# Substitutions in a nanobody interface with alpha-ribazole phosphatase

A methionine on a helix, with a tyrosine one turn further along and an aspartate in the loop just before it, gives this site its character: a greasy, sulfur-bearing side chain set among polar neighbours. It belongs to the target, alpha-ribazole phosphatase from Fusibacter, and the binder is a nanobody. Every structure and every outcome below comes from computation, with no assay behind it, so whether any of these designs really binds is unknown.

Target sequence: MSKKTLYLIRHCRPTLVDGQRRFIGQTDLPLSEDGVIQAKALGQFFKDKDIEAIYCSDLMRSYDTAKEIGLQNELHVQVITAFKEINLGQWEGETFAEIARCYPEAFQARGQDIGYFRPPEGESFIDLSKRVLPIFEKIIRQDNKSVVIVGHAGVNRMILCNLLNIQMKNMFKISQNYGGINIIQGKISDLRLKTLNMLLEEIRE

Starting nanobody sequence: QVQLQESGGGLVQAGGSLRLSCAASGSIFSILKMGWYRQAPGKQREFVAISEDGTTTYAGSVKGRFTISRDNAKNTVYLQMNSLEPEDTAVYYCNVLANDEYYWGQGTQVTVSA

In silico complex, binder last:
């Protein structure tokens, strides 16, 4: 069994509305100008890594990050709809402060049971993992030795929690910054996290 | 490849309506989503509305005033814009995810006068 290298990346910085924290979910925000700069740096980083395949979600911020890497490395990007970020339903676009103020019991319930809580018309992280993990396993079993997946914070945390046997209640202890690179290596039966959340901007700035 | 043809922009008074359309043509094997973005002078491009797989999503600022719809037989997306406000003045861009690739229209100017 040949060794595999997986680069699991959080999409680069999207265009954010004002300075307030908001539930983004599947809201299809484009990359910011800074996000495009980050994506170009990722493309350059991969030029000598011999990557053979690039996957992304059908959200523009994921696609545009992956497309920049693909363009610089002469690869066609493969869109995987199952990698779409968690659906936050009626909470999408709302601030954390407004939800906490207007729906304190629901906000507290989410904090107590992050894995099973569903915003109205949304998904739980268990729901997310059920659509993400099967396609992730299918991808890693393909013959490609070096693969890039441009995902989302929730998607990446579900993959990492599964690989490392981390309970879902602890998922937010795993940092996933915009443009952060997780490097996973080994045989398919024994994949290991080698690097967590590496930031090219910090290295280059 | 895929070409996008936008139409329907123009000048309208506040409170008025406009209907934008965008037709996708060329070698199309699948369309996963069609939608609209806009960019006002000096601002970044922002999301307006998306139609995908039987669902529609709107930016908060246009919800209740704008309606997105699709004619799948013509590979065409529409944006019905009602109760227009001066703040809706922008270049409106069609955006289509087809054949695993995003395509952008050239944009159509919408100007809402006070």
């Amino acid at each position: 069994m040949s060794k595999k290298t997986l680069y699991l990346i959080r999409h680069c910085r999207p265009t954010l509305v004002d300075g307030q924290r908001r539930f983004i979910g599947q809201t299809d925000l484009p990359l910011s100008e800074d996000g495009v700069i980050q994506a170009k740096a990722l493309g350059q980083f991969f030029k000598d890594k011999d990557i053979e395949a690039i996957y992304c979600s059908d959200l523009m911020r994921s696609y545009d990050t992956a497309k920049e890497i693909g363009l610089q490395n002469e690869l066609h990007v493969q869109v995987i709809t199952a990698f779409k970020e968690i659906n936050l339903g009626q909470w999408e676009g709302e601030t954390f402060a407004e939800i906490a103020r207007c729906y304190p019991e629901a906000f507290q319930a989410r904090g107590q049971d992050i894995g099973y809580f569903r915003p109205p018309e949304g998904e739980s992280f268990i729901d997310l993992s059920k659509r993400v993990l099967p396609i992730f396993e299918k991808i890693i079993r393909q013959d490609n030795k070096s693969v890039v997946i441009v995902g989302h914070a929730g998607v990446n945390r579900m993959i990492l929690c599964n690989l490392l046997n981390i309970q879902m209640k602890n998922m937010f202890k795993i940092s996933q910054n915009y443009g952060g690179i997780n490097i996973i290596q080994g045989k398919i039966s024994d994949l290991r996290l080698k690097t967590l959340n590496m930031l090219l901007e910090e290295i280059r700035e | 490849q895929v070409q996008l043809q936008e139409s329907g922009g123009g000048l309208v008074q506040a409170g008025g309506s406009l209907r934008l359309s965008c037709a996708a043509s060329g070698s199309i094997f699948s369309i996963l989503k069609m939608g609209w973005y806009r960019q006002a002078p000096g601002k970044q491009r922002e999301f307006v509305a998306i139609s995908e797989d039987g669902t529609t999503t709107y930016a908060g600022s246009v919800k209740g005033r704008f309606t997105i719809s699709r004619d799948n037989a013509k590979n065409t997306v529409y944006l019905q814009m009602n109760s227009l406000e001066p703040e809706d003045t922008a270049v409106y861009y069609c955006n289509v995810l087809a054949n695993d690739e995003y395509y952008w229209g050239q944009g159509t100017q919408v100007t809402v006068s006070a």

Both chains are numbered sequentially, so nanobody positions do not follow an antibody scheme. The methionine is the target's M60, the tyrosine Y63 and the aspartate D58. In the starting model, the binder's Y102, in CDR3, packs on M60 and Y63, while framework residues Y37 and W104 also pack on M60. The binder's CDR1 residue K33 forms a salt bridge with the target's D28, and its CDR2 residue E52 forms one with the target's K84. Elsewhere in CDR3, L97 packs on D58, D100 packs on V79, and E101 forms a salt bridge with K67.

Each variant below carries one substitution and is compared with the parent, meaning the best design so far. A substitution is carried forward only if it makes the modelled interaction stronger.

## 1. D100E

The substitution D100E lengthens an acidic side chain in the binder's CDR3, and the modelled interaction stays about the same. D100 packs on the target's V79, and E100 does too. Away from the substitution, the binder's Q44 moves its contacts from the target's T15 to S32 and E33. Charge is retained and the local contact survives, which probably explains the small effect. The starting design remains the parent.

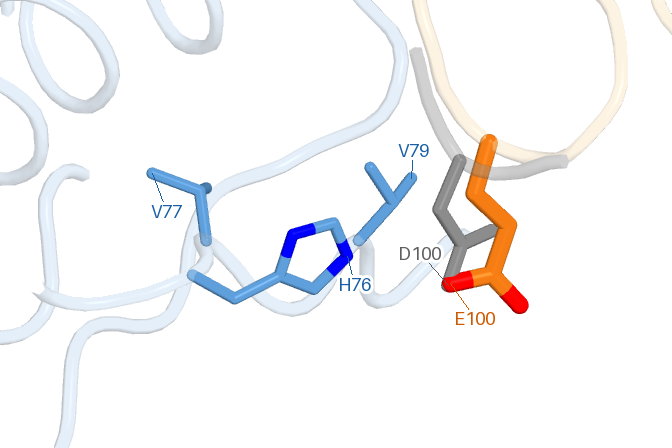
D100E in the binder, with the old side chain in gray, the new one in orange and the target's H76, V77 and V79 in blue. The close-ups each come from a single predicted structure, whose polar contacts are dashed; some don't hold up in repeat predictions, and the text doesn't count them.

## 2. Y102L

Y102L replaces an aromatic CDR3 residue with a smaller aliphatic one, and the modelled interaction gets far weaker. In the parent, the side chain of Y102 hydrogen-bonds to D28 and to the backbone of D58 and M60, and it packs on M60 and Y63; its own backbone also hydrogen-bonds to Y63. With L102 the model no longer settles on a trustworthy placement, so no new contacts can be read. Leucine has neither the ring nor the hydroxyl, and losing both is a likely reason. Y102 stays.

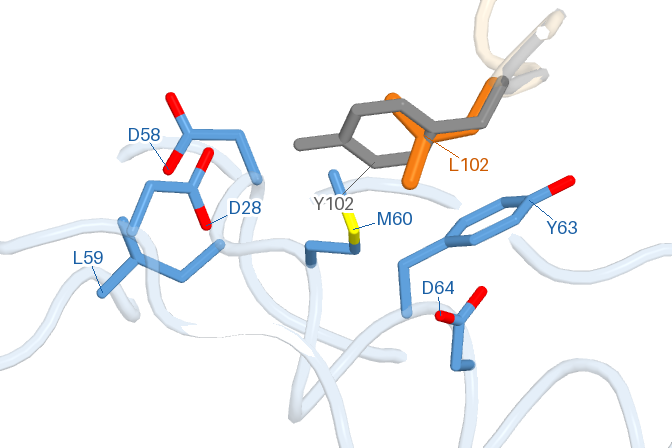
Y102L laid onto the earlier design's pose, with the target's D28, D58, L59, M60, Y63 and D64.

## 3. Y102W

Y102W keeps an aromatic side chain at the same CDR3 position but makes it larger, and the modelled interaction gets stronger. W102 still packs on the target's M60 and Y63, though the tyrosine's hydrogen bonds to D28, D58 and M60 disappear, as does the backbone one to Y63. Meanwhile the binder's CDR1 draws closer to D58: L32 packs on it, and K33 packs on it and adds a salt bridge. A broad aromatic surface over M60 and Y63 may be worth more here than the lost hydrogen bonds. W102 is carried forward into the new parent.

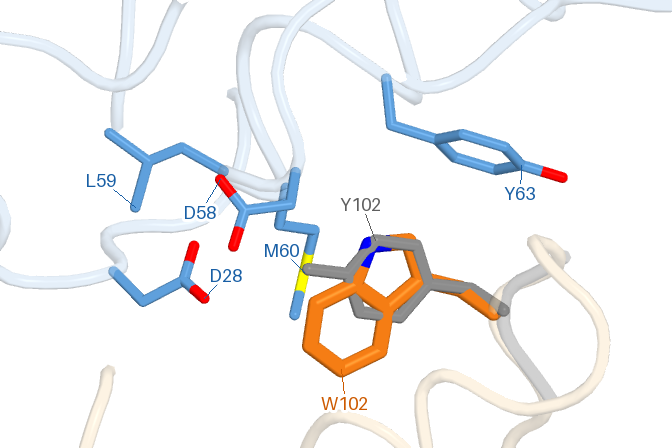
Y102W in the binder, with the target's D28, D58, L59, M60 and Y63.

## 4. E101V

E101V swaps an acidic CDR3 residue for a small hydrophobic one, and the modelled interaction is essentially unchanged. E101 forms a salt bridge with the target's K67; V101 cannot, and makes only slight contact with Y63. Since removing the charge pair costs so little in the model, that pair probably contributes little to the predicted binding. The parent keeps E101.

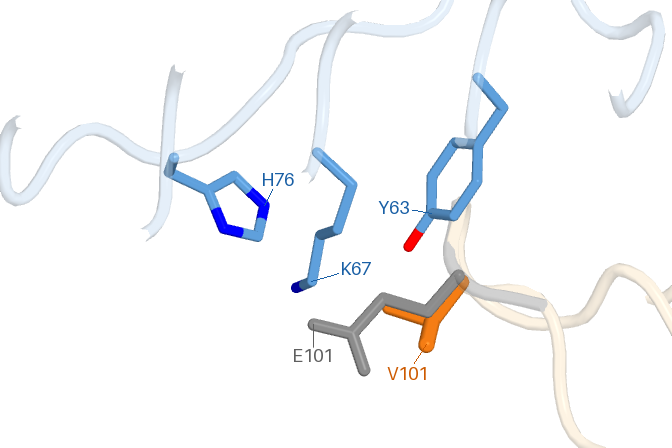
E101V in the binder, with the target's Y63, K67 and H76.

## 5. D100N

D100N removes a negative charge from CDR3 while barely altering the size of the side chain, and the modelled interaction becomes stronger. N100 packs on the target's V79 just as D100 does. The only listed change is a loss, the salt bridge between the binder's neighbouring E101 and the target's K67. The contacts therefore don't account for the gain. One possibility is that a neutral side chain suits the surface around V79 better than a charged one. N100 joins W102 in the parent.

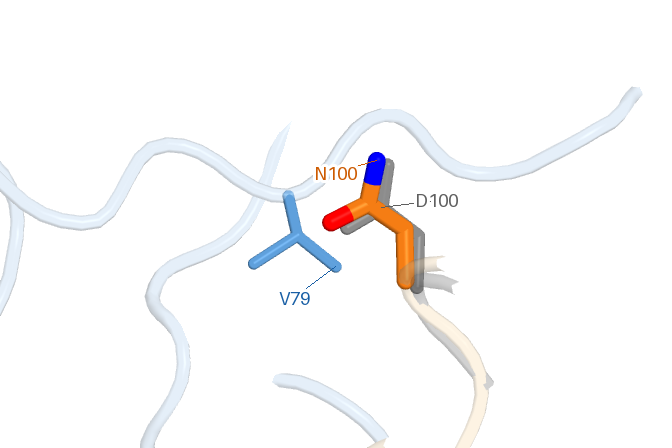
D100N in the binder, with the target's V79.

## 6. N100V

N100V puts a hydrophobic side chain where the parent now has a polar one, and the modelled interaction weakens greatly. N100 packs on the target's V79, whereas V100 only grazes V79 and Y63. Contact between two valines might seem favourable, so greasiness alone is evidently not enough at this position. The loss of polarity may matter, though the contacts show only that the packing thins. N100 is retained.

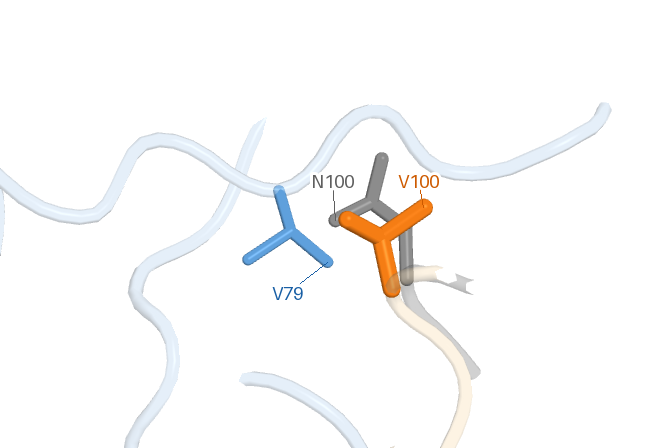
N100V in the binder, with the target's V79.

## 7. L97I

L97I exchanges one aliphatic CDR3 residue for another of the same size but different branching, and the modelled interaction becomes far weaker. L97 packs on the target's D58. With I97, the model offers no placement it can stand behind, so the old contact has no reliable counterpart. Size and polarity hardly change, which leaves side-chain shape as the likeliest cause. L97 stays in the parent.

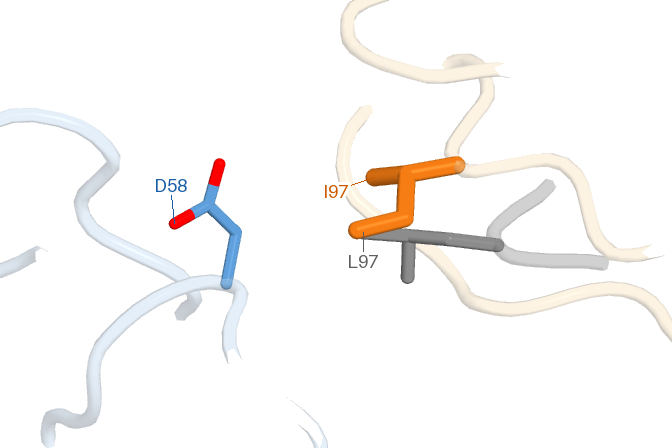
L97I in the binder, with the target's D58.

## 8. W102Y

W102Y returns the CDR3 position to its original tyrosine, now beside N100, and the modelled interaction gets weaker. Y102 packs on the target's M60 and Y63, as W102 does, and regains side-chain hydrogen bonds to the backbone of D58 and M60. In exchange, the binder's L32 no longer packs on D58, K33 loses its salt bridge with D58, and I50 no longer packs on D28. The result agrees with the earlier tyrosine-to-tryptophan comparison: the larger ring seems to outweigh the tyrosine's extra hydrogen bonds. W102 remains.

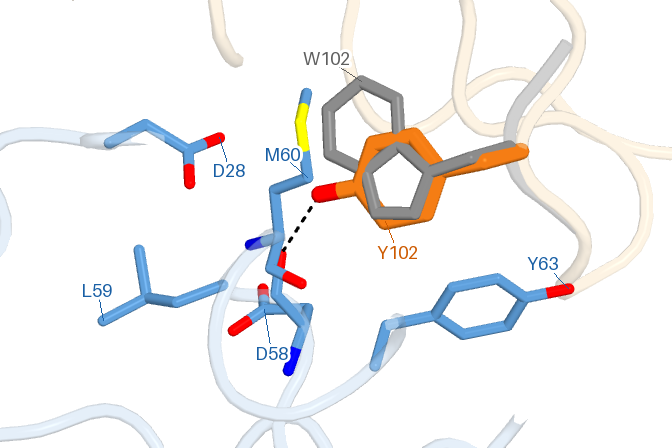
W102Y in the binder, with the target's D28, D58, L59, M60 and Y63.

## 9. L97K

L97K places a long, positively charged side chain where L97 packs on the target's D58, and the modelled interaction gets far weaker. Opposite charges might suggest a salt bridge with D58, but the model reaches no dependable placement for the variant, and none can be claimed. The position probably needs a compact hydrophobic side chain more than it needs a charge. The parent keeps L97.

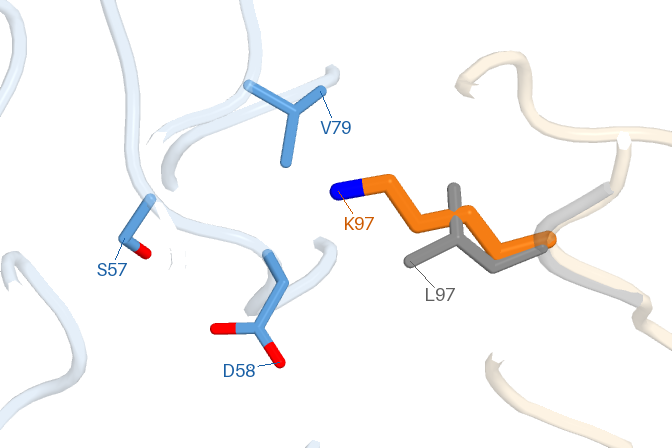
L97K laid onto the earlier design's pose, with the target's S57, D58 and V79.

## 10. E101W

E101W introduces a large aromatic side chain in CDR3, and the modelled interaction weakens greatly. In the current parent, E101 makes only slight contact with the target's Y63, K67 and H76. W101 does more on paper, packing on H76 and hydrogen-bonding to it. These added contacts don't explain the loss; the sheer bulk of tryptophan is a plausible cause, since the smaller V101 is tolerated. E101 stays.

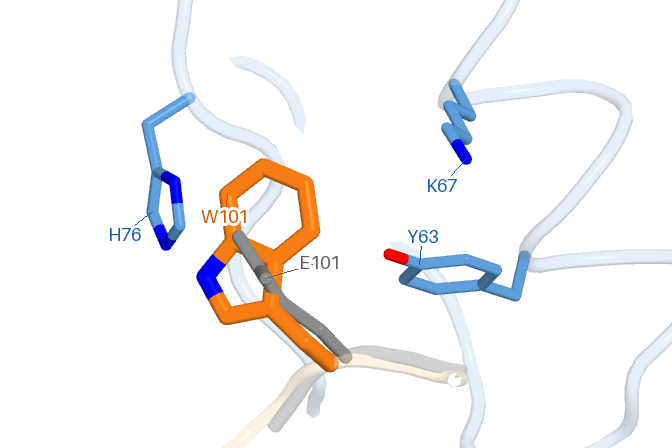
E101W in the binder, with the target's Y63, K67 and H76.

## 11. N95V

N95V replaces a polar residue near the start of CDR3 with a small hydrophobic one, and the modelled interaction gets stronger. N95 scarcely meets the target's M60, while V95 packs on it. Elsewhere, the backbone of the binder's R45 gains a hydrogen bond to T15, and I50 loses its packing on D28. A nonpolar side chain against methionine is a sensible match and probably underlies the gain. V95 joins W102 and N100 in the parent.

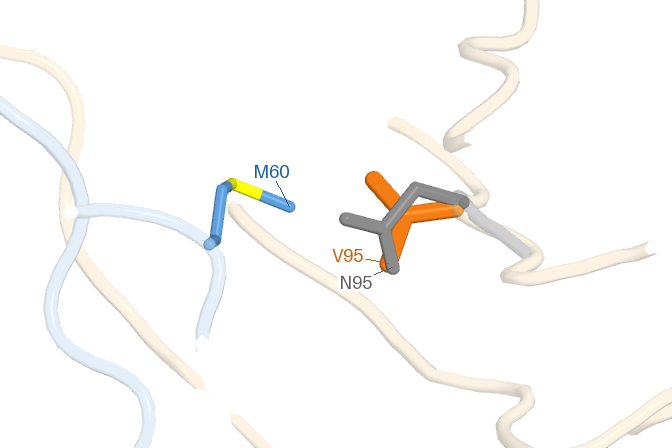
N95V in the binder, with the target's M60.

## 12. L32T

L32T shortens a CDR1 side chain and makes it more polar, and the modelled interaction holds at about the same level. L32 packs on the target's D58, but T32 keeps no steady contact with the target. A hydrophobic side chain against an acidic one is not an obvious partnership, so this contact probably adds little. The parent retains L32.

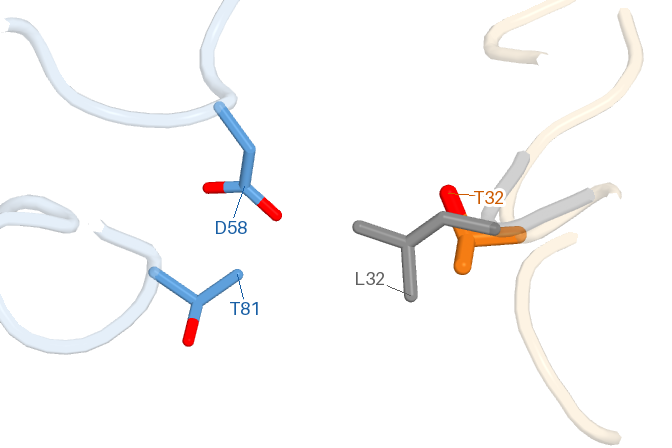
L32T in the binder, with the target's D58 and T81.

## 13. I50K

I50K brings a positive charge into CDR2, and the modelled interaction gets weaker. I50 only brushes the target's D28, whereas K50 packs on D28, forms a salt bridge with it and hydrogen-bonds to the backbone of Q26. Yet the binder's F47 loses its packing on D28 and L29, V95 loses its packing on M60, and E52 ends up near D28, a like charge. The new salt bridge probably fails to repay this lost hydrophobic packing. I50 is kept.

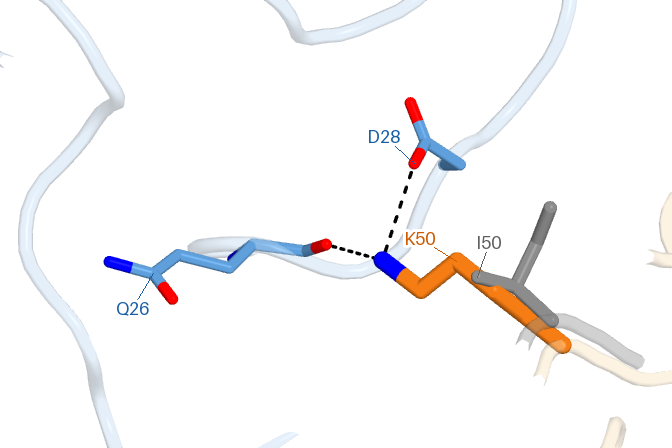
I50K in the binder, with the target's Q26 and D28.

## 14. W102R

W102R trades the large CDR3 aromatic for a long, positively charged side chain, and the modelled interaction weakens. W102 packs on the target's M60 and Y63. R102 still packs on Y63, forms a salt bridge with D64 and has a backbone hydrogen bond to Y63, but its packing on M60 is gone. Nearby, the binder's E101 gains a hydrogen bond to Y63. Charge pairing with D64 apparently does not make up for the missing aromatic surface over M60. W102 stays in the parent.

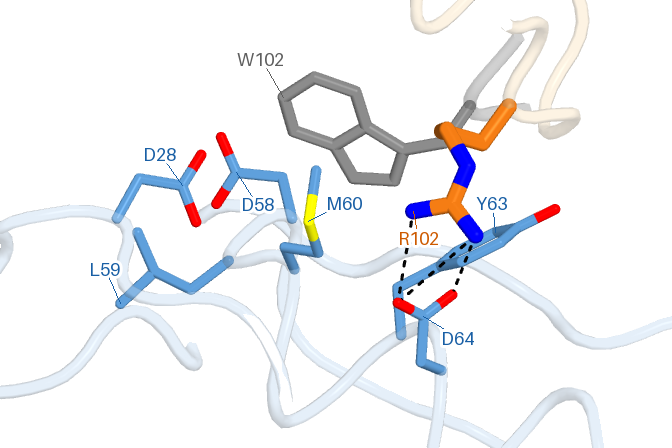
W102R in the binder, with the target's D28, D58, L59, M60, Y63 and D64.

## 15. V95L

V95L makes a hydrophobic CDR3 side chain slightly larger, and the modelled interaction becomes far weaker. V95 packs on the target's M60, but L95 hardly reaches it. The binder's R45 also loses its backbone hydrogen bond to T15, and F47 its packing on L29. Polarity is unchanged, so the extra size or different shape of leucine is the probable cause. V95 remains.

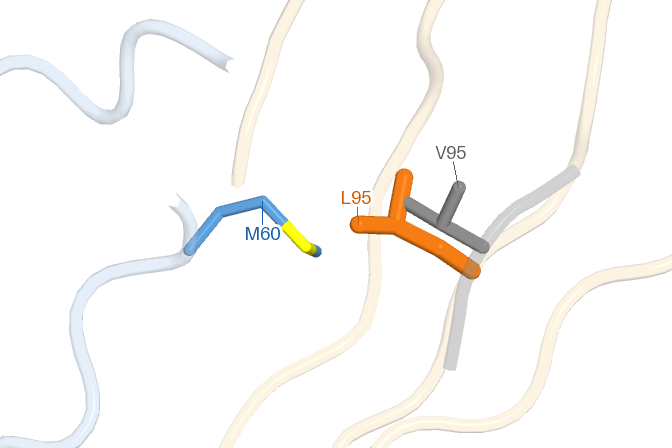
V95L in the binder, with the target's M60.

## 16. E101D

E101D shortens the acidic CDR3 side chain, and the modelled interaction is about the same. E101 packs on the target's H76, while D101 hydrogen-bonds to Y63 and forms a salt bridge with K67. The neighbouring N100 also gains hydrogen bonds to the backbone of V77 and V79. That these additions bring no clear benefit suggests that polar contacts at this edge count for little in the model. The parent keeps E101.

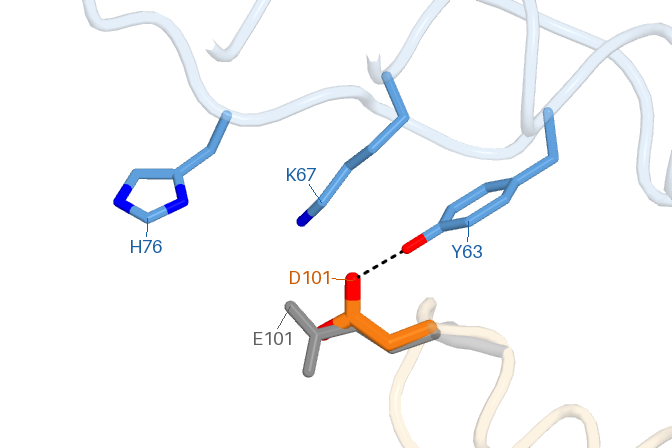
E101D in the binder, with the target's Y63, K67 and H76.

## Final design

The overall best is the parent carrying Y102W, D100N and N95V, and its modelled interaction is far stronger than that of the starting design.

Final nanobody sequence: QVQLQESGGGLVQAGGSLRLSCAASGSIFSILKMGWYRQAPGKQREFVAISEDGTTTYAGSVKGRFTISRDNAKNTVYLQMNSLEPEDTAVYYCVVLANNEWYWGQGTQVTVSA

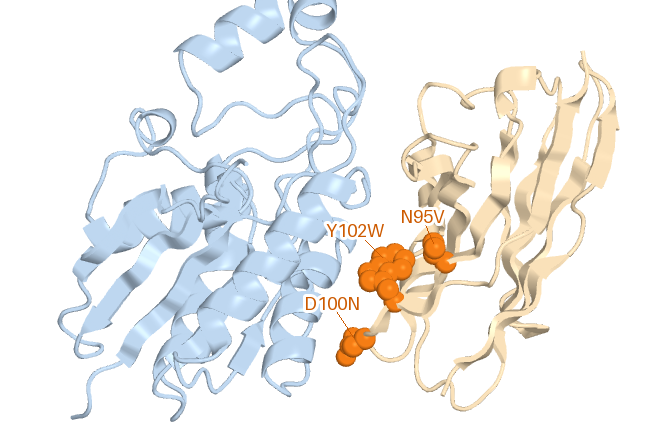
The whole final complex, with the target in pale blue, the binder in pale orange and the side chains that differ from the start as orange spheres.

## What this target wants from a binder

The predictions favor a hydrophobic centre built around the target's M60. Binder position 102 calls for a large aromatic side chain: tryptophan outranks tyrosine in both comparisons, while leucine and arginine weaken the modelled interaction. Position 95 favors valine, small and nonpolar, over polar asparagine and bulkier leucine. Position 97, against D58, favors leucine specifically, since both isoleucine and lysine cost the model its confident placement.

Around V79, position 100 favors asparagine. Aspartate and glutamate perform alike when compared in the starting design, asparagine improves on aspartate once W102 is present, and valine is strongly disfavored. Position 101 is more forgiving: glutamate, aspartate and valine are nearly equivalent, but tryptophan is best avoided. Position 32 accepts threonine in place of leucine with little change.

Charge deserves caution. Lysine at position 50 and arginine at position 102 each gain a salt bridge with the target, yet both weaken the modelled interaction as hydrophobic packing is lost. The binder's K33, beside D28 and D58, and E52, beside K84, already supply charge pairs. Those two residues, along with Y37, F47 and W104, are never varied here, so their contacts suggest a role without testing it. For this site, the predictions favor fitting the surface around M60 first and adding charge only where that packing survives.